The target is an OsmC family protein from Desulfovibrionaceae.

Target sequence: MNMTISYSRQGDVHTIETGGAALPKIVIDNTGVPENQRGGTAKQLLGSAAVFCYMSALLGSLDARGVKYENATATATLEVGPNDLGQGRVKKITIDAAVTLPGEDAPTFERVAKIMKQGCLITGSLHEGVEMAYNLHPEYKD

Starting nanobody, numbered sequentially along the chain: EVQLVESGGGLVQAGGSLRLSCVASGITFSEDDNAWYRQPPGNERDWVATIDDGYAYYADSVKGRFTVSRDNAKNTLYLQMNSLEPEDTATYYCWDNFDEIWGQGTLVTVSS

The predicted pose of the binder on its target:
Amino acid sequence: MNMTISYSRQGDVHTIETGGAALPKIVIDNTGVPENQRGGTAKQLLGSAAVFCYMSALLGSLDARGVKYENATATATLEVGPNDLGQGRVKKITIDAAVTLPGEDAPTFERVAKIMKQGCLITGSLHEGVEMAYNLHPEYKD
Amino acid sequence: EVQLVESGGGLVQAGGSLRLSCVASGITFSEDDNAWYRQPPGNERDWVATIDDGYAYYADSVKGRFTVSRDNAKNTLYLQMNSLEPEDTATYYCWDNFDEIWGQGTLVTVSS
Repeated sequence: MNMTISYSRQGDVHTIETGGAALPKIVIDNTGVPENQRGGTAKQLLGSAAVFCYMSALLGSLDARGVKYENATATATLEVGPNDLGQGRVKKITIDAAVTLPGEDAPTFERVAKIMKQGCLITGSLHEGVEMAYNLHPEYKD
Repeated sequence: EVQLVESGGGLVQAGGSLRLSCVASGITFSEDDNAWYRQPPGNERDWVATIDDGYAYYADSVKGRFTVSRDNAKNTLYLQMNSLEPEDTATYYCWDNFDEIWGQGTLVTVSS
């Protein structure tokens, strides 16, 4: 099963069509943004996918055990640094998640925490690495 | 292709029993959260039962009557439903948390 994400650009506006119902598109608008404040958007999107995936799995696991949690929050911290060739890479993503739950559910939470050590679909994919392929299709004008 | 396929639904009289099955293809159930949810006609989807690596959890409304189990060798999740009541009438869905996938559902109708 394939999912297709489409990109287009008009001027300083980048549009990404996801095909999803809840997040049909992402608009990145650099109009009027000074050059020295542009950048980092791809890393922001990567961190967003990681934290969203992790929290979806965590909260799904709690929901499926009847746990009534509150105040679910999280941060994803991306560490960027060079590889052996001096190229910039995201080296580590740390997710800090917090929830409030009834004290009586502590044993259930401990079991969920063990399950969450494997992460989620996106963070597991990043951990294993993802095969990449690039195909360029130029069109030349007269 | 990755999918979950439920089966075993049908019409049953109150007090009866049914066993639902959910077979996974393209993924493996082991070491994951797997659950049964149900959606009564005209209502929201409700959690029913969950199994992880050796422990089972149940909604209060089904405790003592339903049993969830998993056969990792057959890559199959089961829900044994006993002492069925008309209120158990619903479409039952299989769910896999880690893979973020739902089955198509199987209808259970409990007549009074």

All structures and binding effects described here are computed; none of these binders has been made or measured.

## Trial 1: E31→D and Y57→F

The binder's E31, in CDR1, grazes the target's Q118, and its Y57, in CDR2, lies against target R65. Editing both leaves the modelled interface about as good as before. F57 reaches target R111 as well as R65, while binder F98 loses contact with Q118. The tyrosine hydroxyl seems dispensable, but the starting sequence remains the working design.

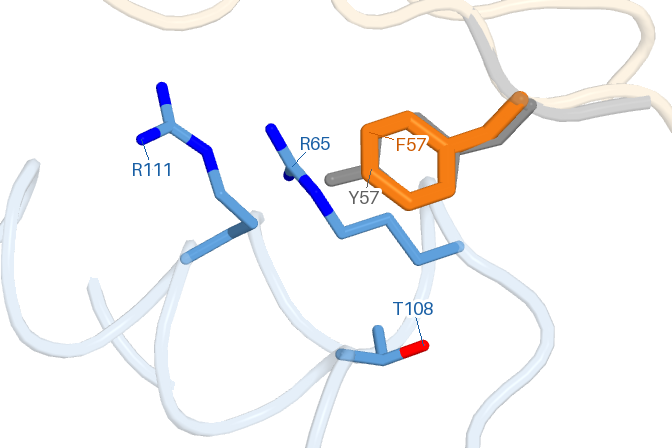
Y57→F near target R65 and R111, with the old side chain gray, the new one orange and target residues blue. In every panel, a dashed line is a polar contact in that particular model; the text goes by what most predictions agree on, which may be fewer bonds.

## Trial 2: D53→Y

In CDR2, D53 makes only marginal contact with target R111. Tyrosine brings a large predicted loss, with no reliable placement of the binder. So faint a contact explains little, though removing a negative charge near an arginine may matter.

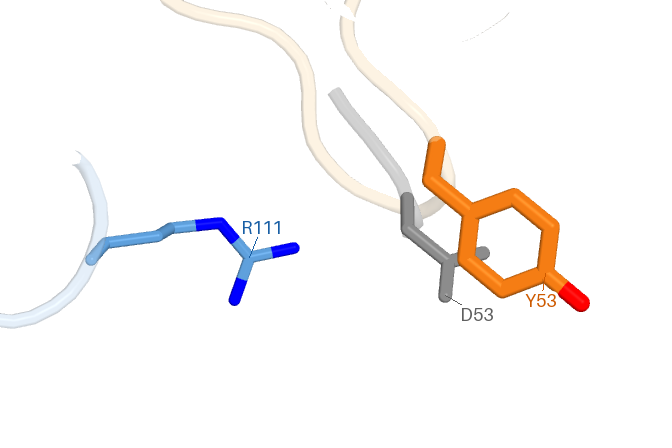
D53→Y beside target R111.

## Trial 3: D33→M and F98→L

D33, in CDR1, hydrogen-bonds to target S61, forms a salt bridge with R65 and rests on I115. F98, in CDR3, covers target Q118, G119 and C120. The modelled interface deteriorates sharply, and no dependable binding mode emerges. Methionine cannot pair with an arginine and leucine lacks a flat ring, so either edit could be responsible.

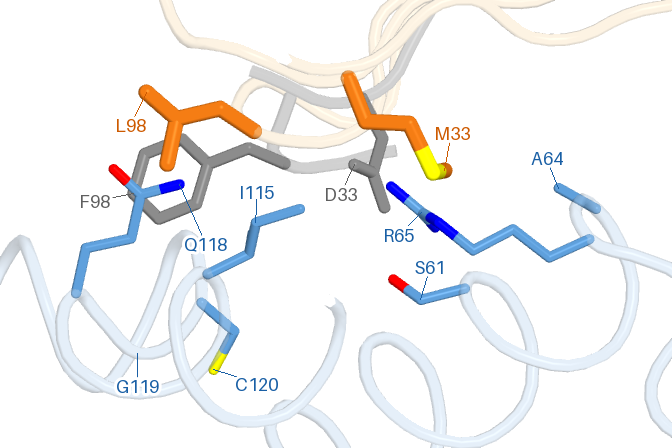
D33→M and F98→L with target S61, R65, I115 and Q118 to C120.

## Trial 4: D33→E and T50→K

This trial lengthens the acid that engages target S61 and R65, and replaces CDR2's T50, which touches target A64 and hydrogen-bonds to its backbone. The predicted loss is large, and the binder's position becomes uncertain. Glutamate may overreach, or lysine may crowd A64 and repel R65.

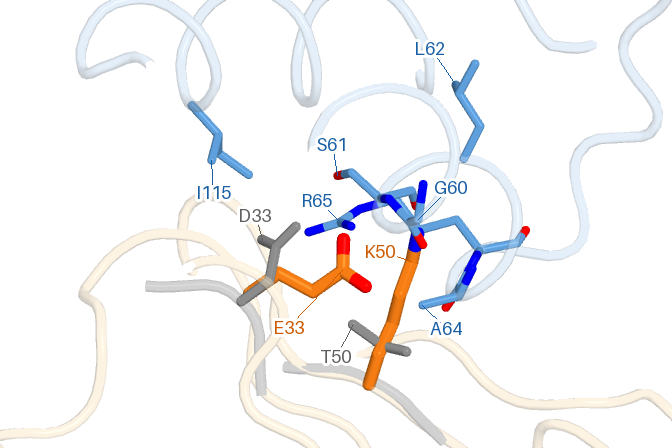
D33→E and T50→K, overlaid on the earlier design's pose, near target S61, A64 and R65.

## Trial 5: D53→Y and Y57→I

Both edits fall in CDR2, where D53 brushes target R111 and Y57 leans on R65. The modelled interface deteriorates severely, leaving no trustworthy pose. Since D53→Y does the same alone, little can be learned about isoleucine.

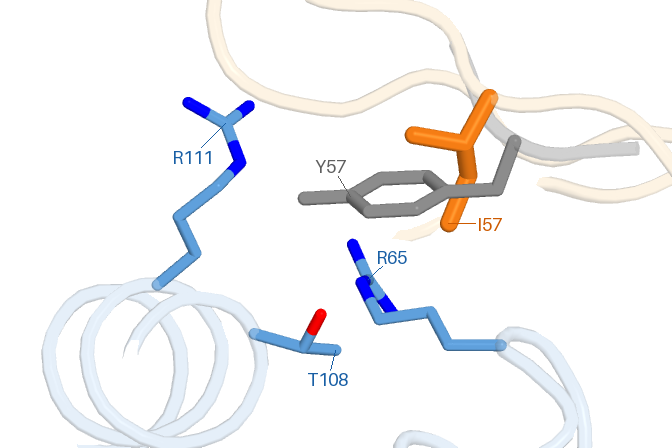
Y57→I near target R65 and R111.

## Trial 6: D33→L

Leucine alone replaces the aspartate that contacts target S61, R65 and I115. A large predicted loss follows, with no convincing complex. Leucine is similar in shape but offers neither hydrogen bond nor charge, suggesting that this site needs aspartate's polar chemistry.

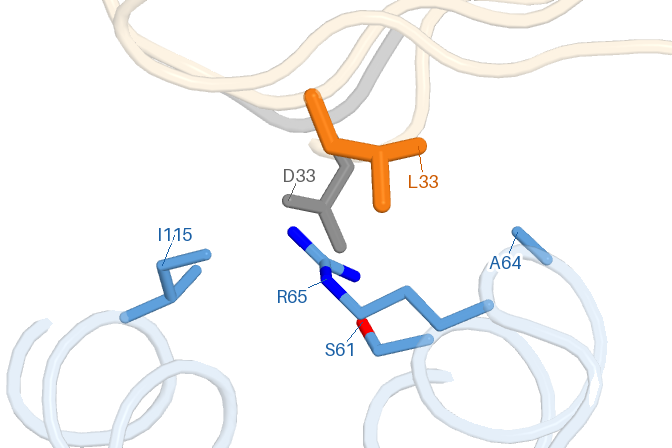
D33→L among target S61, A64, R65 and I115.

## Trial 7: D33→G

Glycine removes the same side chain, the partner of target S61 and R65, altogether. The modelled interface deteriorates, though less than with leucine. G33 hardly reaches R65, and binder D52, W95 and N97 lose packing contacts. However, the neighbouring D32 takes over the hydrogen bond to S61 and the salt bridge with R65. Glycine probably leaves room for this partial rescue.

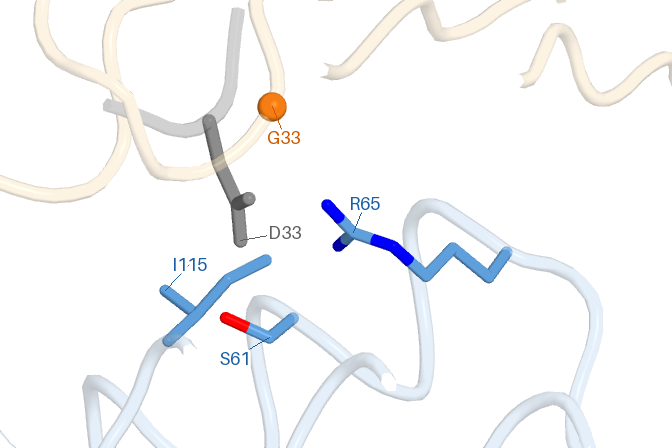
D33→G with target S61, R65 and I115.

## Trial 8: F98→Y

A hydroxyl is added to the CDR3 ring that lies over target Q118, G119 and C120. The result is a predicted gain, and Y98 enters the working design. It contacts Q118, C120 and L121 and hydrogen-bonds to the backbone of C120. Tyrosine likely suits this site because it keeps aromatic packing while satisfying a polar group of the target's loop.

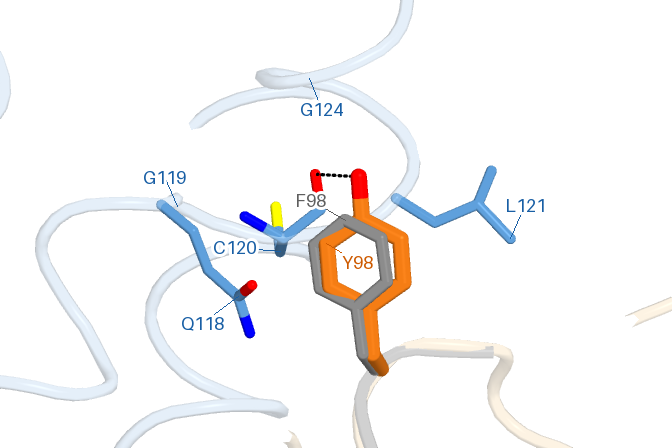
F98→Y against target Q118 to L121.

## Trial 9: D53→Y

The aspartate at the fringe of target R111 is again exchanged for tyrosine, now with Y98 present. The modelled interface deteriorates greatly. Y53 only skims R111, so the edit seemingly gives up a favourable charge without gaining useful packing.

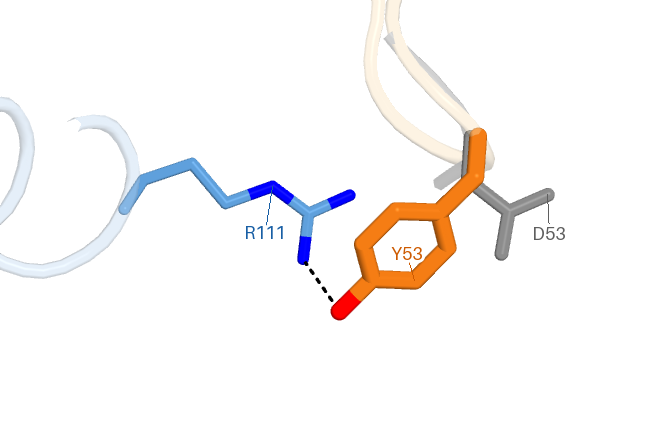
D53→Y next to target R111.

## Trial 10: E100→L

E100, in CDR3, is scarcely in contact with target C53. Leucine produces a predicted loss. L100 settles against target S56, while binder D33 gains contact with I115 and N97 with S61. These added contacts do not explain the outcome, and the edit is dropped.

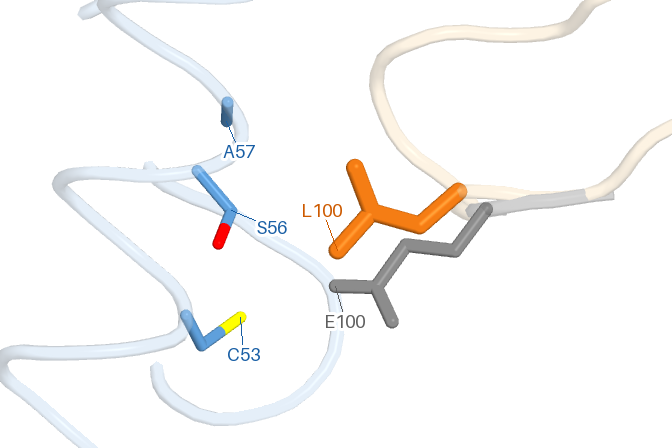
E100→L near target C53, S56 and A57.

## Trial 11: Y55→R, N97→R and D99→N

Y55, in CDR2, rests on target R111. In CDR3, N97 hydrogen-bonds to the backbone of target A57, and D99 grazes L121. The modelled interface improves, and all three edits are carried forward.

R97 lies against A57 and hydrogen-bonds to the backbone of G119, so its length plausibly lets it span the target's helix and loop. N99 remains peripheral, and R55 touches R111 despite their like charges. Elsewhere, binder Y37 gains a hydrogen bond to target D63, D52 packs against R111 and D53 forms a salt bridge with it. No single edit can be credited.

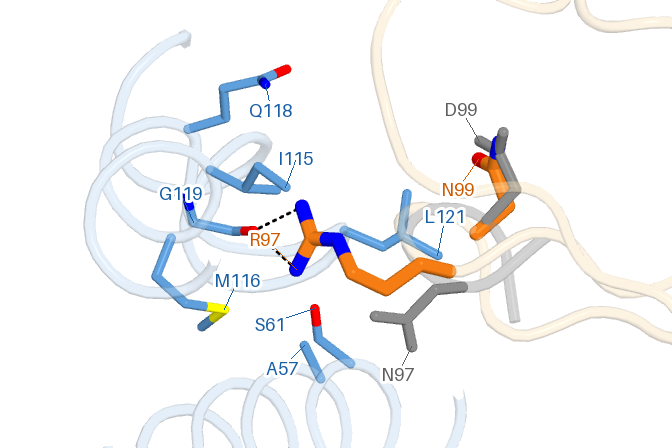
N97→R and D99→N with target A57, G119 and L121.

## Trial 12: D33→N and Y98→I

D33 still pairs with target S61 and R65, while Y98 now spans target Q118 to L121, hydrogen-bonding to the backbones of C120 and L121. Replacing both causes a large predicted loss and leaves the docking unresolved. Asparagine lacks the charge, and isoleucine the ring and hydroxyl; both omissions may contribute.

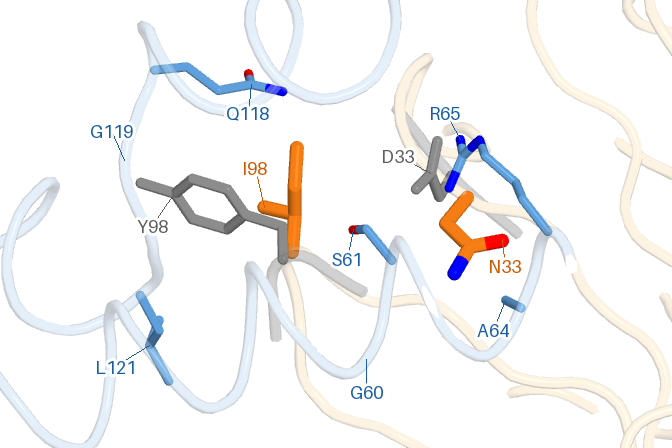
D33→N and Y98→I with target S61, R65, G119 and L121.

## Trial 13: E100→L

In the current working design, E100 lightly touches target S56. This time leucine improves the modelled interface and is kept. L100 packs against target C53, S56 and A57. Binder R97 gains contact with M116, D33 with I115 and E1 with the backbone of M1, while D52 loses packing on R111 and W95 on A64. The edits of trial 11 apparently allow leucine to sit more fully on this uncharged helical surface than it does in trial 10.

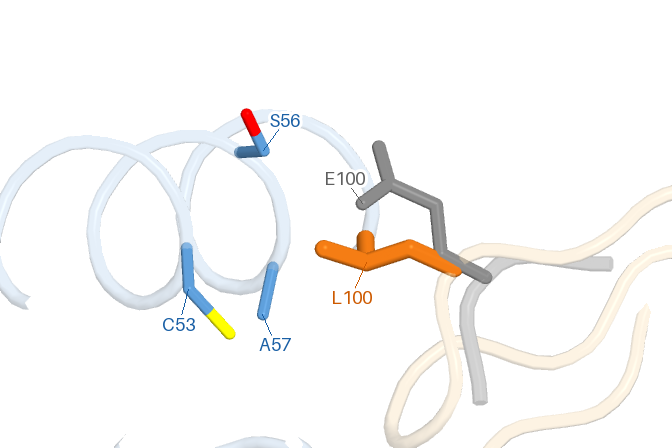
E100→L against target C53, S56 and A57.

## Trial 14: A35→V, R97→S and Y98→F

A35, in CDR1, just reaches target A64. R97 contacts target A57, S61, I115, M116 and the G119 backbone, and Y98 holds G119 to L121. With these edits the modelled interface deteriorates steeply, and no credible pose is found. Losing arginine's reach and tyrosine's hydroxyl is a likely cause, although valine could also crowd A64.

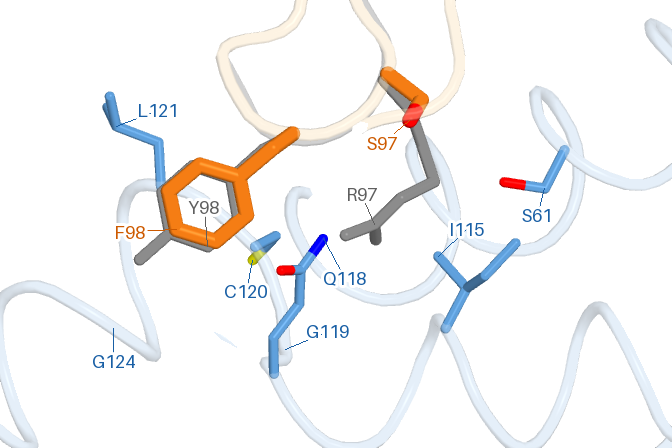
R97→S and Y98→F with target S61, I115 and G119 to L121.

## Trial 15: D53→Y and G54→D

D53 is once more only loosely associated with target R111, and its neighbour G54 has no consistent target contact. The pair yields a predicted gain and joins the working design. Y53 hydrogen-bonds to target R111 and K114 and packs against both and I115. D54 forms a salt bridge with R111, and binder D32 gains a hydrogen bond to Q118.

Relocating the acid may free position 53 for a ring, which would explain why tyrosine fares badly alone. The surrounding sequence has also changed since trial 9, however, so this remains an inference.

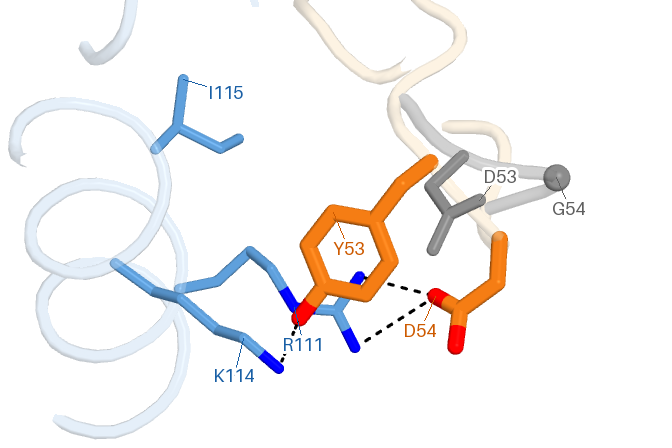
D53→Y and G54→D with target R111, K114 and I115.

## Trial 16: T50→S and L100→E

T50 touches target A64 and bonds to its backbone, while L100 covers target C53, S56 and A57. The edits give a large predicted loss. S50 preserves both interactions, but E100 retains only S56, and binder D32 loses its bond to Q118. Together with trial 13, this points toward the missing leucine, though serine is not tested separately.

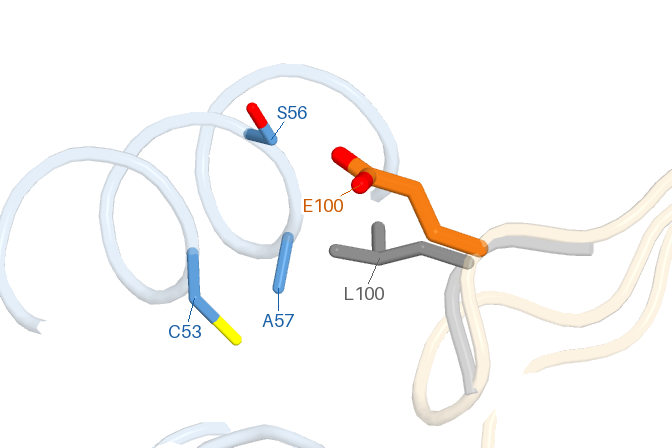
L100→E near target C53, S56 and A57.

## Trial 17: D32→A and T50→I

These edits remove two hydrogen-bonding side chains: D32 binds target Q118, and T50 the backbone of A64. The modelled interface deteriorates. A32 makes only glancing contacts, and I50 packs against A64 and R65 without the hydrogen bond. Binder W47 and Y53 also lose their bonds to A64 and R111, respectively, although R97 gains one to Q118. The extra nonpolar contact seems insufficient compensation.

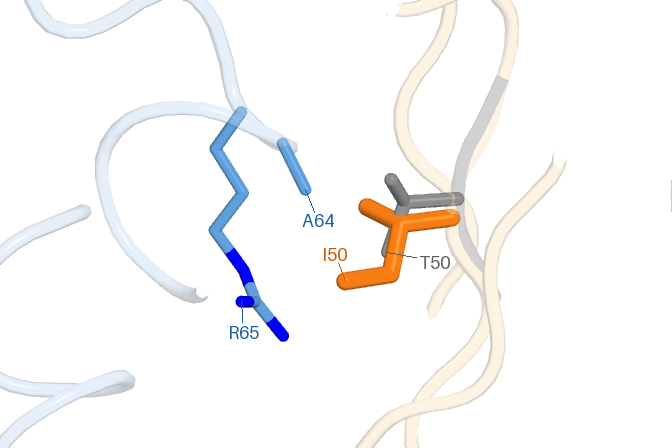
T50→I beside target A64 and R65.

## Trial 18: A35→V, D52→E and Y57→W

A35 sits at the edge of target A64, and Y57 lies on R65. D52, in CDR2, forms salt bridges with target R65 and R111 and touches I115. Enlarging all three brings a large predicted loss, with the binder no longer reliably placed. Crowding or misaligned salt bridges could be the cause, but the edits cannot be separated.

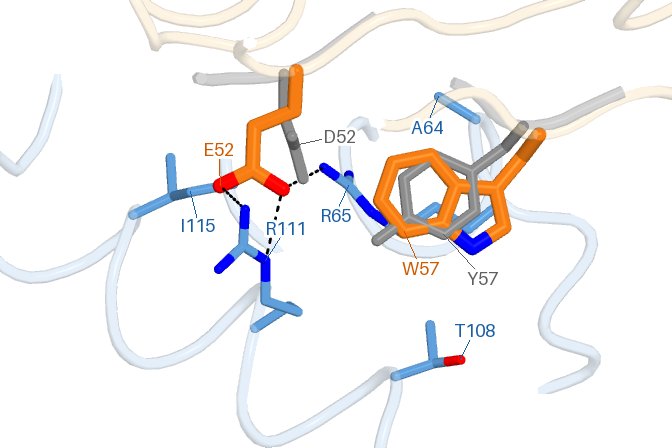
D52→E and Y57→W with target R65, R111 and I115.

## The final design

The best design overall comes from trial 15 and carries D53→Y, G54→D, Y55→R, N97→R, F98→Y, D99→N and E100→L. Its modelled interface is confidently placed and represents a large predicted gain over the start.

Final sequence: EVQLVESGGGLVQAGGSLRLSCVASGITFSEDDNAWYRQPPGNERDWVATIDYDRAYYADSVKGRFTVSRDNAKNTLYLQMNSLEPEDTATYYCWDRYNLIWGQGTLVTVSS

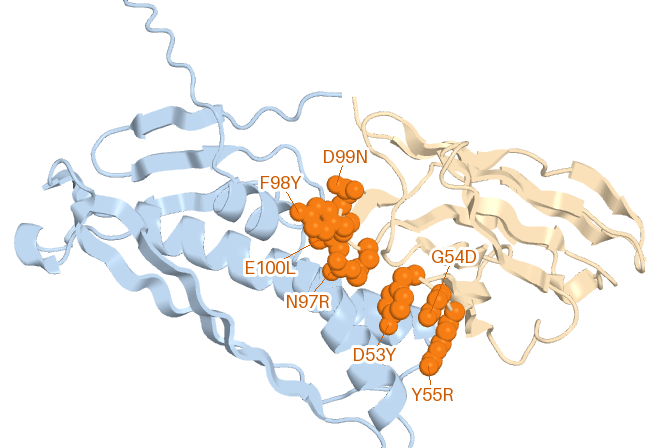
The final complex, with the target pale blue, the binder pale orange and side chains that differ from the start as orange spheres.

## What the target wants

The predictions favour short acidic side chains facing the target's arginines: binder D33 for S61 and R65, D52 between R65 and R111, and D54 beside R111. Tyrosine at binder position 53 suits target R111, K114 and I115, but is favoured only in the later design with D54 alongside. Around target A64, the models retain binder W47 and W95 for packing and a small hydroxyl-bearing residue at position 50.

In CDR3, the predictions favour tyrosine at 98, packing and hydrogen-bonding along target G119 to L121. The long R97 reaches from target A57 to G119, although its benefit is never isolated. Leucine at 100 suits target C53, S56 and A57 once the edits of trial 11 are present.

The predictions argue against replacing D33 or removing the acid at 53 without a nearby substitute. More tentatively, because the evidence comes from combined edits, they disfavour nonaromatic residues at 98 and bulkier ones at 35, 50 and 52.